# Fitting a minibinder to a phage Dps protein

The target is a Dps DNA-binding ferritin-like protein from an uncultured Caudovirales phage, a member of a family known for protecting against oxidative damage.

Target sequence: MEQLQKAAKVAFASEFTFYLKAHFFHWNVEGINFQELHALFDTINSEVYSAIDPFAEKIRALGAYAPGSNSRFSVLSQINDETSVKPAEAMVAELLQDSDNMVKVLKRVYDMAEVAGEHGFSNFLAERMDAHRKHSWQLRATSK

The site combines the N-terminal helix, a short helix running into a loop, and part of a later helix. Its basic residues include K6, K9 and R72, while V75 and L76 offer nonpolar surface just before the loop from S77 to D81.

Starting binder, 64 residues: SRADELRARIRELVAELRRIYGARDPEDPVVKRVLKQIDVIEAAIDEASEDELEDDLDVFEDAR

Here is the predicted structure of the unmutated complex.
């Protein structure tokens, strides 16, 4: 249980970091493909944001406190924050790499939840993995 | 105390990780993340709660 709680906090911090980066890129993307990328990044950040509250509540249901500050997210996250505005193609490539990494991070928590018999939580994690697979598909298609 | 024991273990581990990752490619995203995480924990370690120190120890042990 304690190891599952810790892994869940890492995945949660990583989701929040991914959300913020996608939102940041949505605000700042430029170029010939602005309209499409502005809309794509908005779709992605909004989907991930919608999962933040449910994810925190899953952590609470496991008996742990959810992390809730920028410094805690920075230490726990497996996704790097991004502080620089970069070219649109680089934004797409970075989000794609991060979305693929999110699937790996979520998979580790999923496997632990299955071993622990936390099937409600593992179902939620599977839905999160599926969402990021869709994000990765759309980002990869956009990067071609 | 338990918190003081955790702080001592984290300080030792972080010093080791700084040597390991400091010798690697500074443009590697993993290197960047780990070195930033070390900077953040060093700034907060004296005020971190025992629960936060437990989480942080696992993060840095996994980075090893």
């Amino acid at each position: 249980m304690e190891q599952l709680q810790k892994a869940a906090k890492v995945a949660f911090a990583s989701e929040f970091t991914f959300y913020l980066k996608a939102h940041f890129f949505h605000w700042n993307v430029e170029g010939i493909n602005f309209q499409e990328l502005h809309a794509l990044f908005d779709t992605i950040n909004s989907e991930v944001y919608s999962a933040i509250d449910p994810f925190a509540e899953k952590i609470r249901a496991l008996g742990a406190y959810a992390p809730g500050s920028n410094s805690r997210f920075s230490v726990l996250s497996q996704i790097n924050d991004e502080t620089s505005v970069k070219p649109a193609e680089a934004m797409v490539a970075e989000l794609l790499q991060d979305s693929d990494n999110m699937v790996k991070v979520l998979k580790r928590v999923y496997d632990m939840a299955e071993v622990a018999g936390e099937h409600g939580f593992s179902n939620f994690l599977a839905e999160r993995m599926d969402a990021h697979r869709k994000h990765s598909w759309q980002l990869r298609a956009t990067s071609k | 105390s338990r918190a003081d024991e955790l702080r001592a273990r984290i300080r030792e581990l972080v010093a080791e990780l700084r040597r390991i990752y400091g010798a690697r490619d500074p443009e590697d995203p993993v290197v960047k993340r780990v070195l930033k995480q070390i900077d953040v924990i060093e700034a907060a370690i004296d005020e971190a709660s025992e629960d936060e120190l437990e989480d942080d120890l696992d993060v840095f042990e996994d980075a090893r």

The binder presents its second helix (P29, R33, K36, Q37, V40) to target V75 and the loop, and its acidic third helix (E52, D55, D56, D58) to the basic residues. All mutations are in the binder; the target residues discussed are numbered up to 10 or from 71 onward.

Every structure and every effect on binding here comes from computational prediction, with nothing measured. Each candidate is built on and compared with the reference, the best design up to that point.

## 1. V40E, D56S, D58N

With V40E, D56S and D58N, the candidate ranks far lower than the starting design. It has no reliable pose, so only the old contacts can guide us: V40 lay against target V75, while D56 and D58 paired with R72 and K6. Placing a charge beside a valine while removing those salt bridges is plausibly costly.

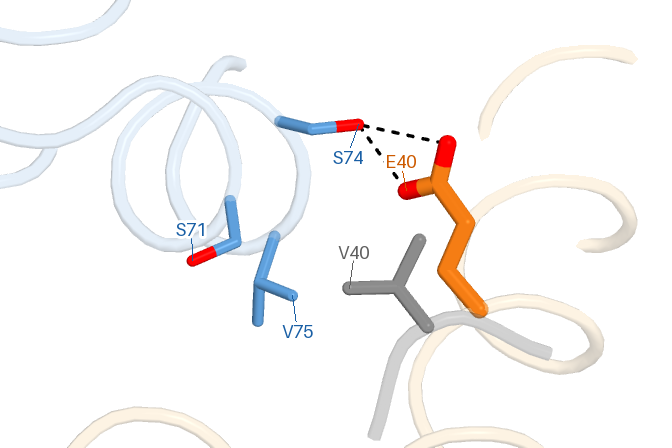
V40E near target S71, S74 and V75, with the old side chain gray, the new one orange and target residues blue. These views use one predicted model apiece and draw its polar contacts as dashes; the description keeps to bonds found in a majority of the models.

## 2. R33N, E47R, D58W

R33N, E47R and D58W together come out ahead in the prediction. W58 gives up the aspartate's salt bridge to target K6 but spreads over Q3, K6, A7, V10 and R108, hydrogen bonding to Q3. Binder D55 picks up K6, so that charge keeps a partner.

N33 exchanges the arginine's hydrogen bond to Q78 for one to the S77 backbone, and binder K36 moves from target D81 to the S74 backbone. R47 makes no persistent contact. The ring's broad coverage is an attractive explanation, though its effect is not isolated. All three mutations enter the reference.

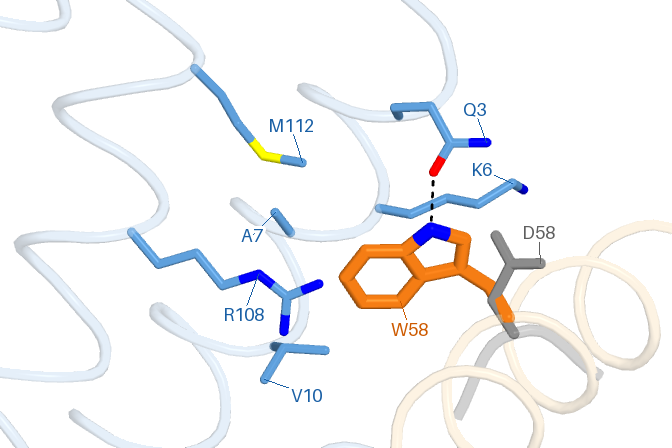
D58W among target Q3, K6, A7, V10 and R108.

## 3. P29Y, K36R, V59I

Adding P29Y, K36R and V59I makes predicted binding much stronger. The proline touched target Q97 and made a backbone hydrogen bond to N80; Y29 instead lies along Q97, D98 and N101, hydrogen bonding to D98. R36 keeps the lysine's bond to the S74 backbone and adds the S74 side chain and S77 backbone, as suits a guanidinium with several donors.

I59 rests on V75 and L76, which the smaller valine only grazed. Although W58 slips off target V10, each new side chain appears to fit better. This candidate becomes the reference.

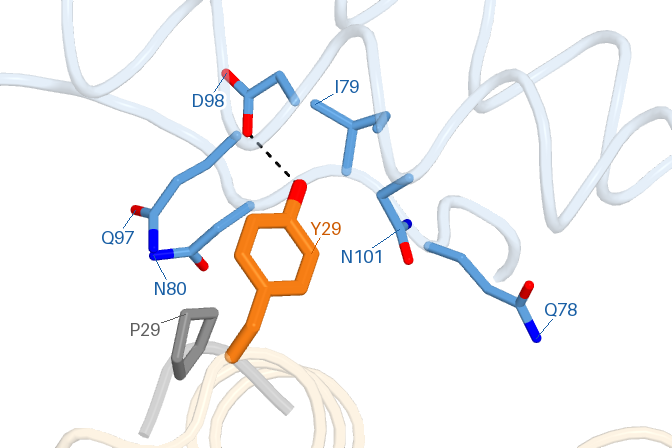
P29Y with target N80, Q97, D98 and N101.

## 4. I41L, E52T, D55N

The combination of I41L, E52T and D55N is far inferior by the score. L41 makes fuller contact with target V75, but T52 loses the salt bridge and backbone hydrogen bond to R72, and N55 touches K6 without the aspartate's pairing to K6 and K9. The extra packing probably cannot repay the lost charge complementarity.

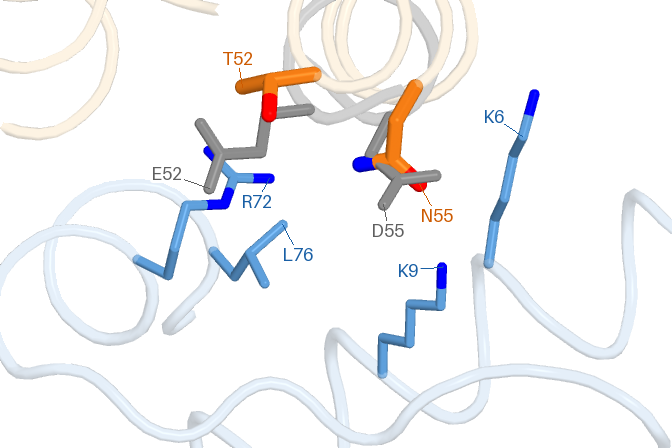
D55N and E52T beside target K6, K9, R72 and L76.

## 5. Y29F, Q37I, V40A

Y29F, Q37I and V40A are predicted to destabilize the complex greatly, leaving its arrangement uncertain. Phenylalanine lacks the hydroxyl available to bond with target D98, isoleucine cannot reproduce Q37's hydrogen bonds to the V75 and S77 backbone, and alanine offers less surface to S74 and V75. Any of these could matter.

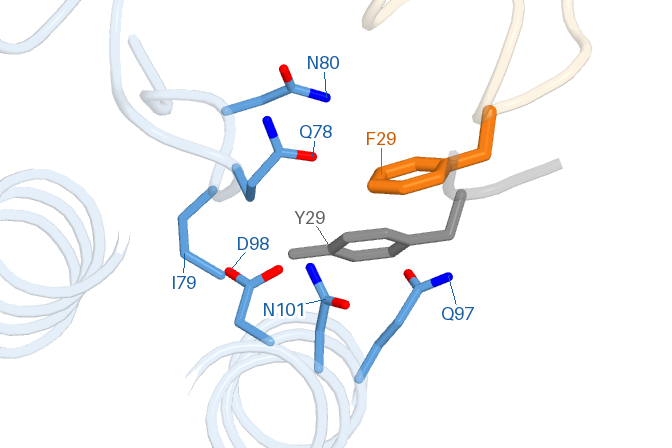
Y29F near target Q97, D98 and N101.

## 6. N33Y, Q37T, V40I

The candidate carrying N33Y, Q37T and V40I falls far behind in the prediction. Y33 still touches target Q78 and gains a backbone bond to N80, but loses S77. T37 merely leans on V75, and I40 retains only S74. Binder R36, though unchanged, also loses its hydrogen bonds, suggesting that this polar network depends on its neighbours.

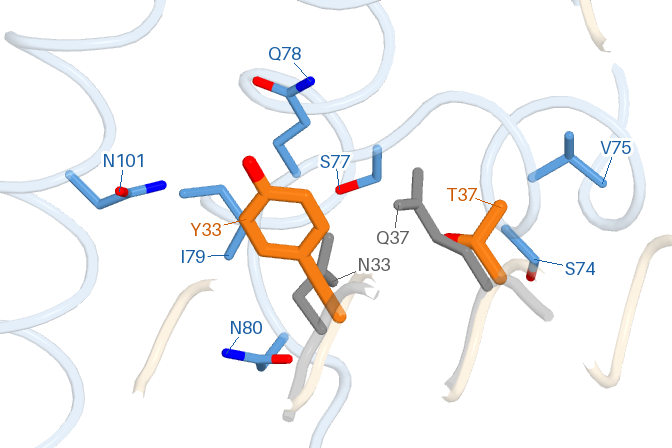
N33Y and Q37T along target S74, V75, S77, Q78 and N80.

## 7. R36V, V40N, W58I

Predicted binding is much weaker with R36V, V40N and W58I, and no dependable placement emerges. Valine has no side-chain donors for target S74 and S77, asparagine puts a polar group by V75, and isoleucine is unlikely to span Q3 to R108 as tryptophan does. Both binding helices probably suffer.

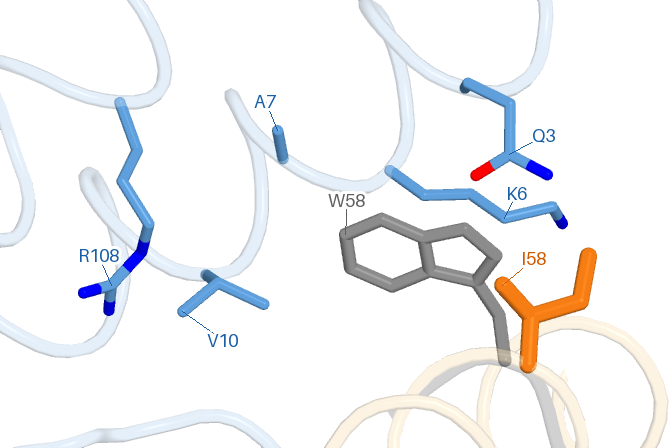
W58I facing target Q3, K6, A7, V10 and R108.

## 8. E54Q, D55E, D56Y

E54Q, D55E and D56Y rank far lower. Position 54 remains at the margin of target K6. The longer E55 pairs with K9 and R72 in place of K6 and K9, while Y56 replaces a salt bridge to R72 with a hydrogen bond and touches V75. Binder N33, R36 and E52 each lose hydrogen bonding, so the rearrangement seems to spread across the interface.

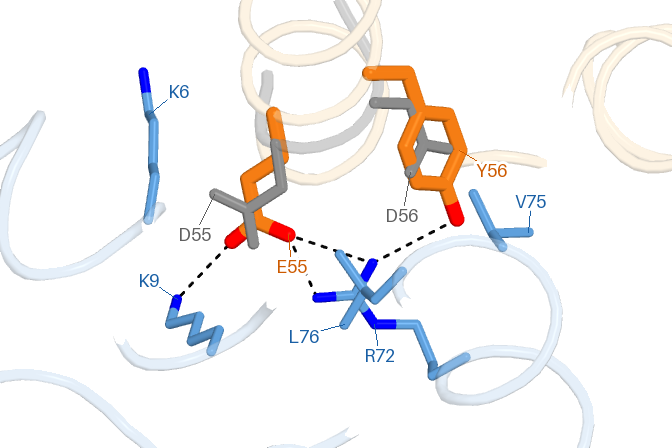
D55E and D56Y with target K6, K9, R72 and V75.

## 9. V40I, D55E, D62Y

Here V40I, D55E and D62Y come out behind in the prediction, by a plain but smaller margin. I40 preserves contact with target S74 and V75. Y62 trades the salt bridge to R108 for a backbone hydrogen bond and packing against A7, V10 and R108.

E55 again switches from K6 to R72, and the same hydrogen bonds from binder N33, R36 and E52 disappear. That recurrence hints that the longer acid shifts the fit.

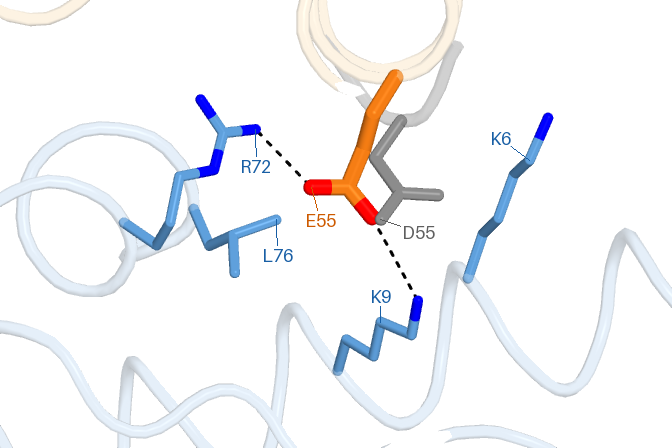
D55E amid target K6, K9, R72 and L76.

## 10. Y29P, Q37N, W58D

Y29P, Q37N and W58D make predicted binding far weaker, with no trustworthy pose. The two reversions remove the rings that covered the target around D98 and A7. Asparagine keeps Q37's amide but may be too short to reach the V75 and S77 backbone.

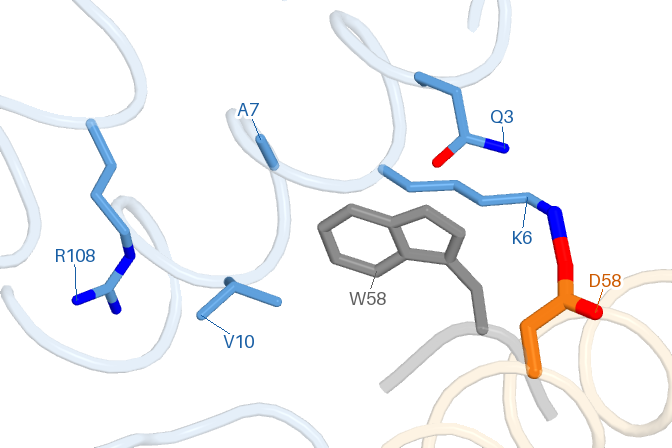
W58D near target Q3, K6, A7, V10 and R108.

## 11. Y29E, V40L, W58Y

By the score, Y29E, V40L and W58Y are greatly inferior. E29 hydrogen bonds to target N80 and still touches Q97, but leaves N101 and D98, whose charge may repel it. L40 keeps the valine's partners. Y58 covers Q3, K6, A7 and V10 but loses R108 and the Q3 hydrogen bond, so a smaller ring may be an incomplete substitute.

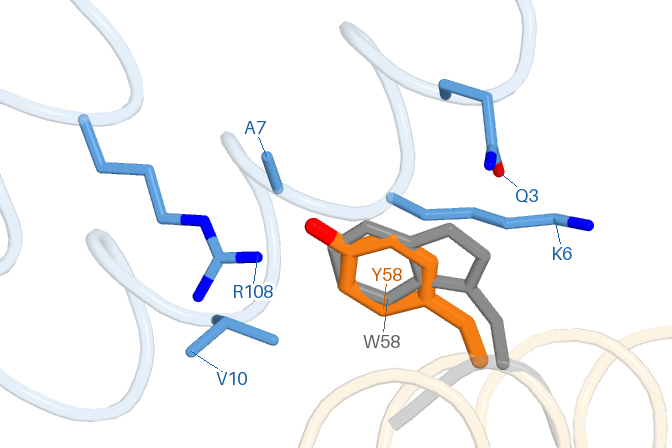
W58Y against target Q3, K6, A7, V10 and R108.

## 12. R36N, Q37M, D55S

A large predicted destabilization follows R36N, Q37M and D55S, and the binder's position is unresolved. N36 is much shorter than the arginine that reached target S74 and S77, M37 lacks an amide for the target backbone, and S55 has no charge for K6 and K9. Several polar anchors are presumably lost together.

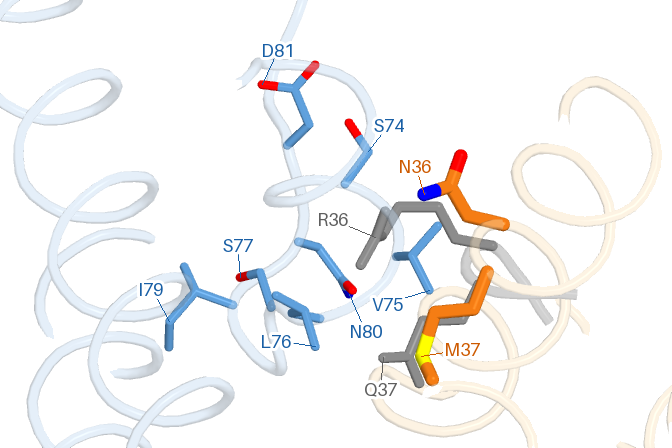
R36N and Q37M beside target S74, V75, L76 and S77.

## 13. Y29E, N33H, R36K

With Y29E, N33H and R36K, the design ranks far lower. E29 only brushes target N80, giving up the tyrosine's patch. H33 keeps the S77 bond and adds N80, while K36 leaves S74 and S77 for a salt bridge to D81, as in the starting design. Binder Q37 also loses S77. The new polar contacts apparently do not compensate.

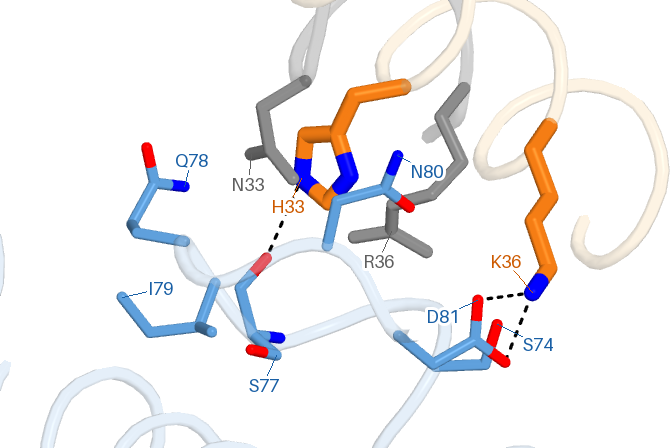
N33H and R36K by target S74, S77, N80 and D81.

## 14. D55N, D56N, D62N

D55N, D56N and D62N leave the candidate far behind in the prediction, without a credible pose. These mutations nearly preserve shape while removing the charges that paired with target K6, K9, R72 and R108. That argues that the acids matter collectively, though it cannot say which matters most.

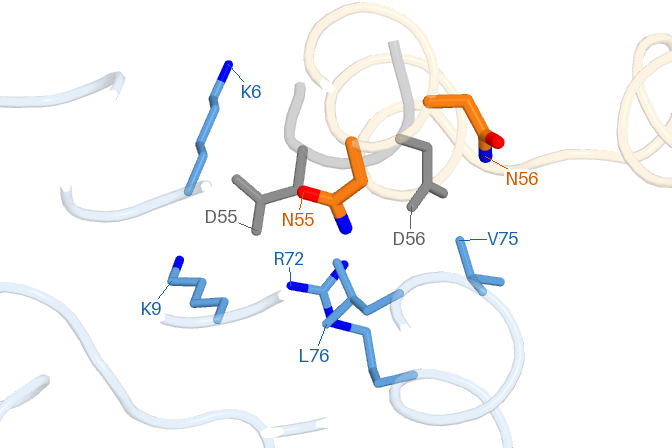
D55N and D56N opposite target K6, K9 and R72.

## 15. R36K, E52Y, D55G

For R36K, E52Y and D55G, predicted binding is much weaker and the docking uncertain. Lysine offers fewer donors than arginine to target S74 and S77, and the other mutations remove acids serving R72, K6 and K9. Glycine may also loosen the third helix.

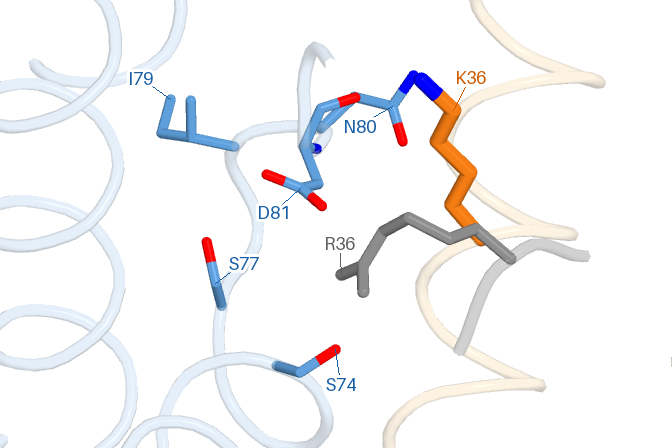
R36K overlaid on the reference pose, with target S74, S77, N80 and D81.

## 16. Y29F, E52Y, D62Y

The aromatic set Y29F, E52Y and D62Y ranks far below the reference and yields no convincing complex. F29 cannot hydrogen bond to target D98, and the tyrosines cannot form salt bridges with R72 and R108. Ring surface seems a poor exchange for these polar interactions.

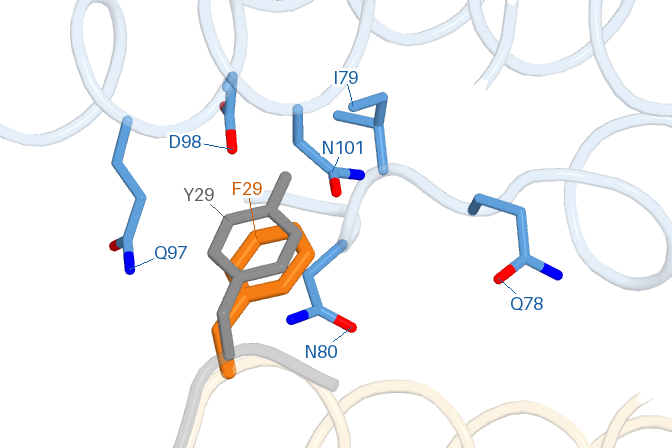
Y29F alongside target N80, Q97, D98 and N101.

## 17. N33D, V40T, D55E

N33D, V40T and D55E, conservative as they look, are predicted to destabilize the complex severely. No pose is reliable enough to show why. D33 lacks the amide donor that may serve the target S77 backbone, T40 brings a hydroxyl toward V75, and E55 repeats the lengthening that earlier accompanied a shifted fit.

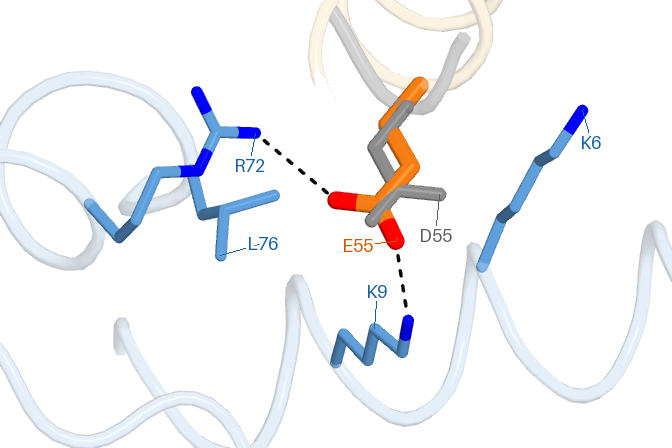
D55E near target K6, K9, R72 and L76.

## 18. Y29K, D56F, W58D

Y29K, D56F and W58D are far inferior by the score, with the binding mode undetermined. Lysine could in principle pair with target D98 but lacks the tyrosine's flat face. F56 removes a partner for R72, and D58 gives up the tryptophan's coverage, both likely costs.

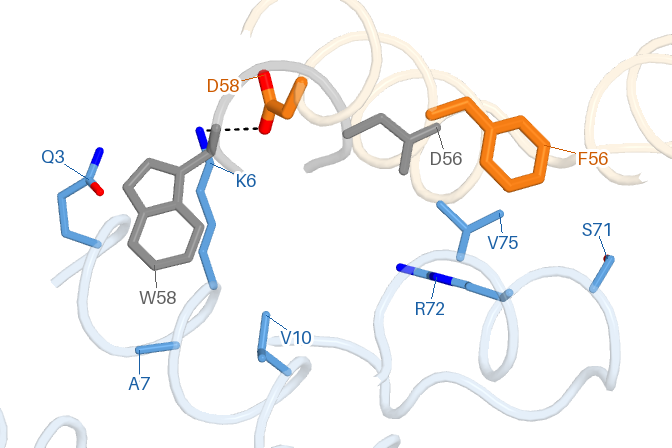
W58D and D56F with target Q3, K6, A7, V10, R72 and V75.

## What this target wants from a binder

The best design overall is candidate 3, carrying P29Y, R33N, K36R, E47R, D58W and V59I. It ranks far higher than the start, and its interface is predicted with confidence.

Final sequence: SRADELRARIRELVAELRRIYGARDPEDYVVKNVLRQIDVIEAAIDRASEDELEDDLWIFEDAR

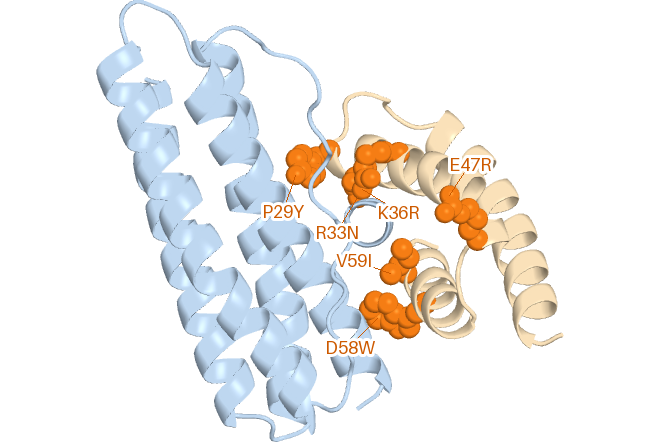
The final complex, with the target pale blue, the binder pale orange and side chains that differ from the start as orange spheres.

The predictions favor two aromatics that can also hydrogen bond: binder Y29 against target Q97, D98 and N101, and W58 across Q3, K6, A7 and R108. Between them, they favor donors of suitable reach, N33, R36 and Q37, for the target backbone at S74, V75 and S77. Compact nonpolar side chains, V40 and I59, cover the patch around V75 and L76.

On the third helix, the preferred pattern is acidic: E52 and D56 for target R72, D55 for K6 and K9, and D62 for R108. The predictions argue against neutralizing these acids, lengthening D55, shrinking the rings, replacing the donors or making position 40 polar. Since mutations always come in groups, these preferences are better supported as a pattern than residue by residue.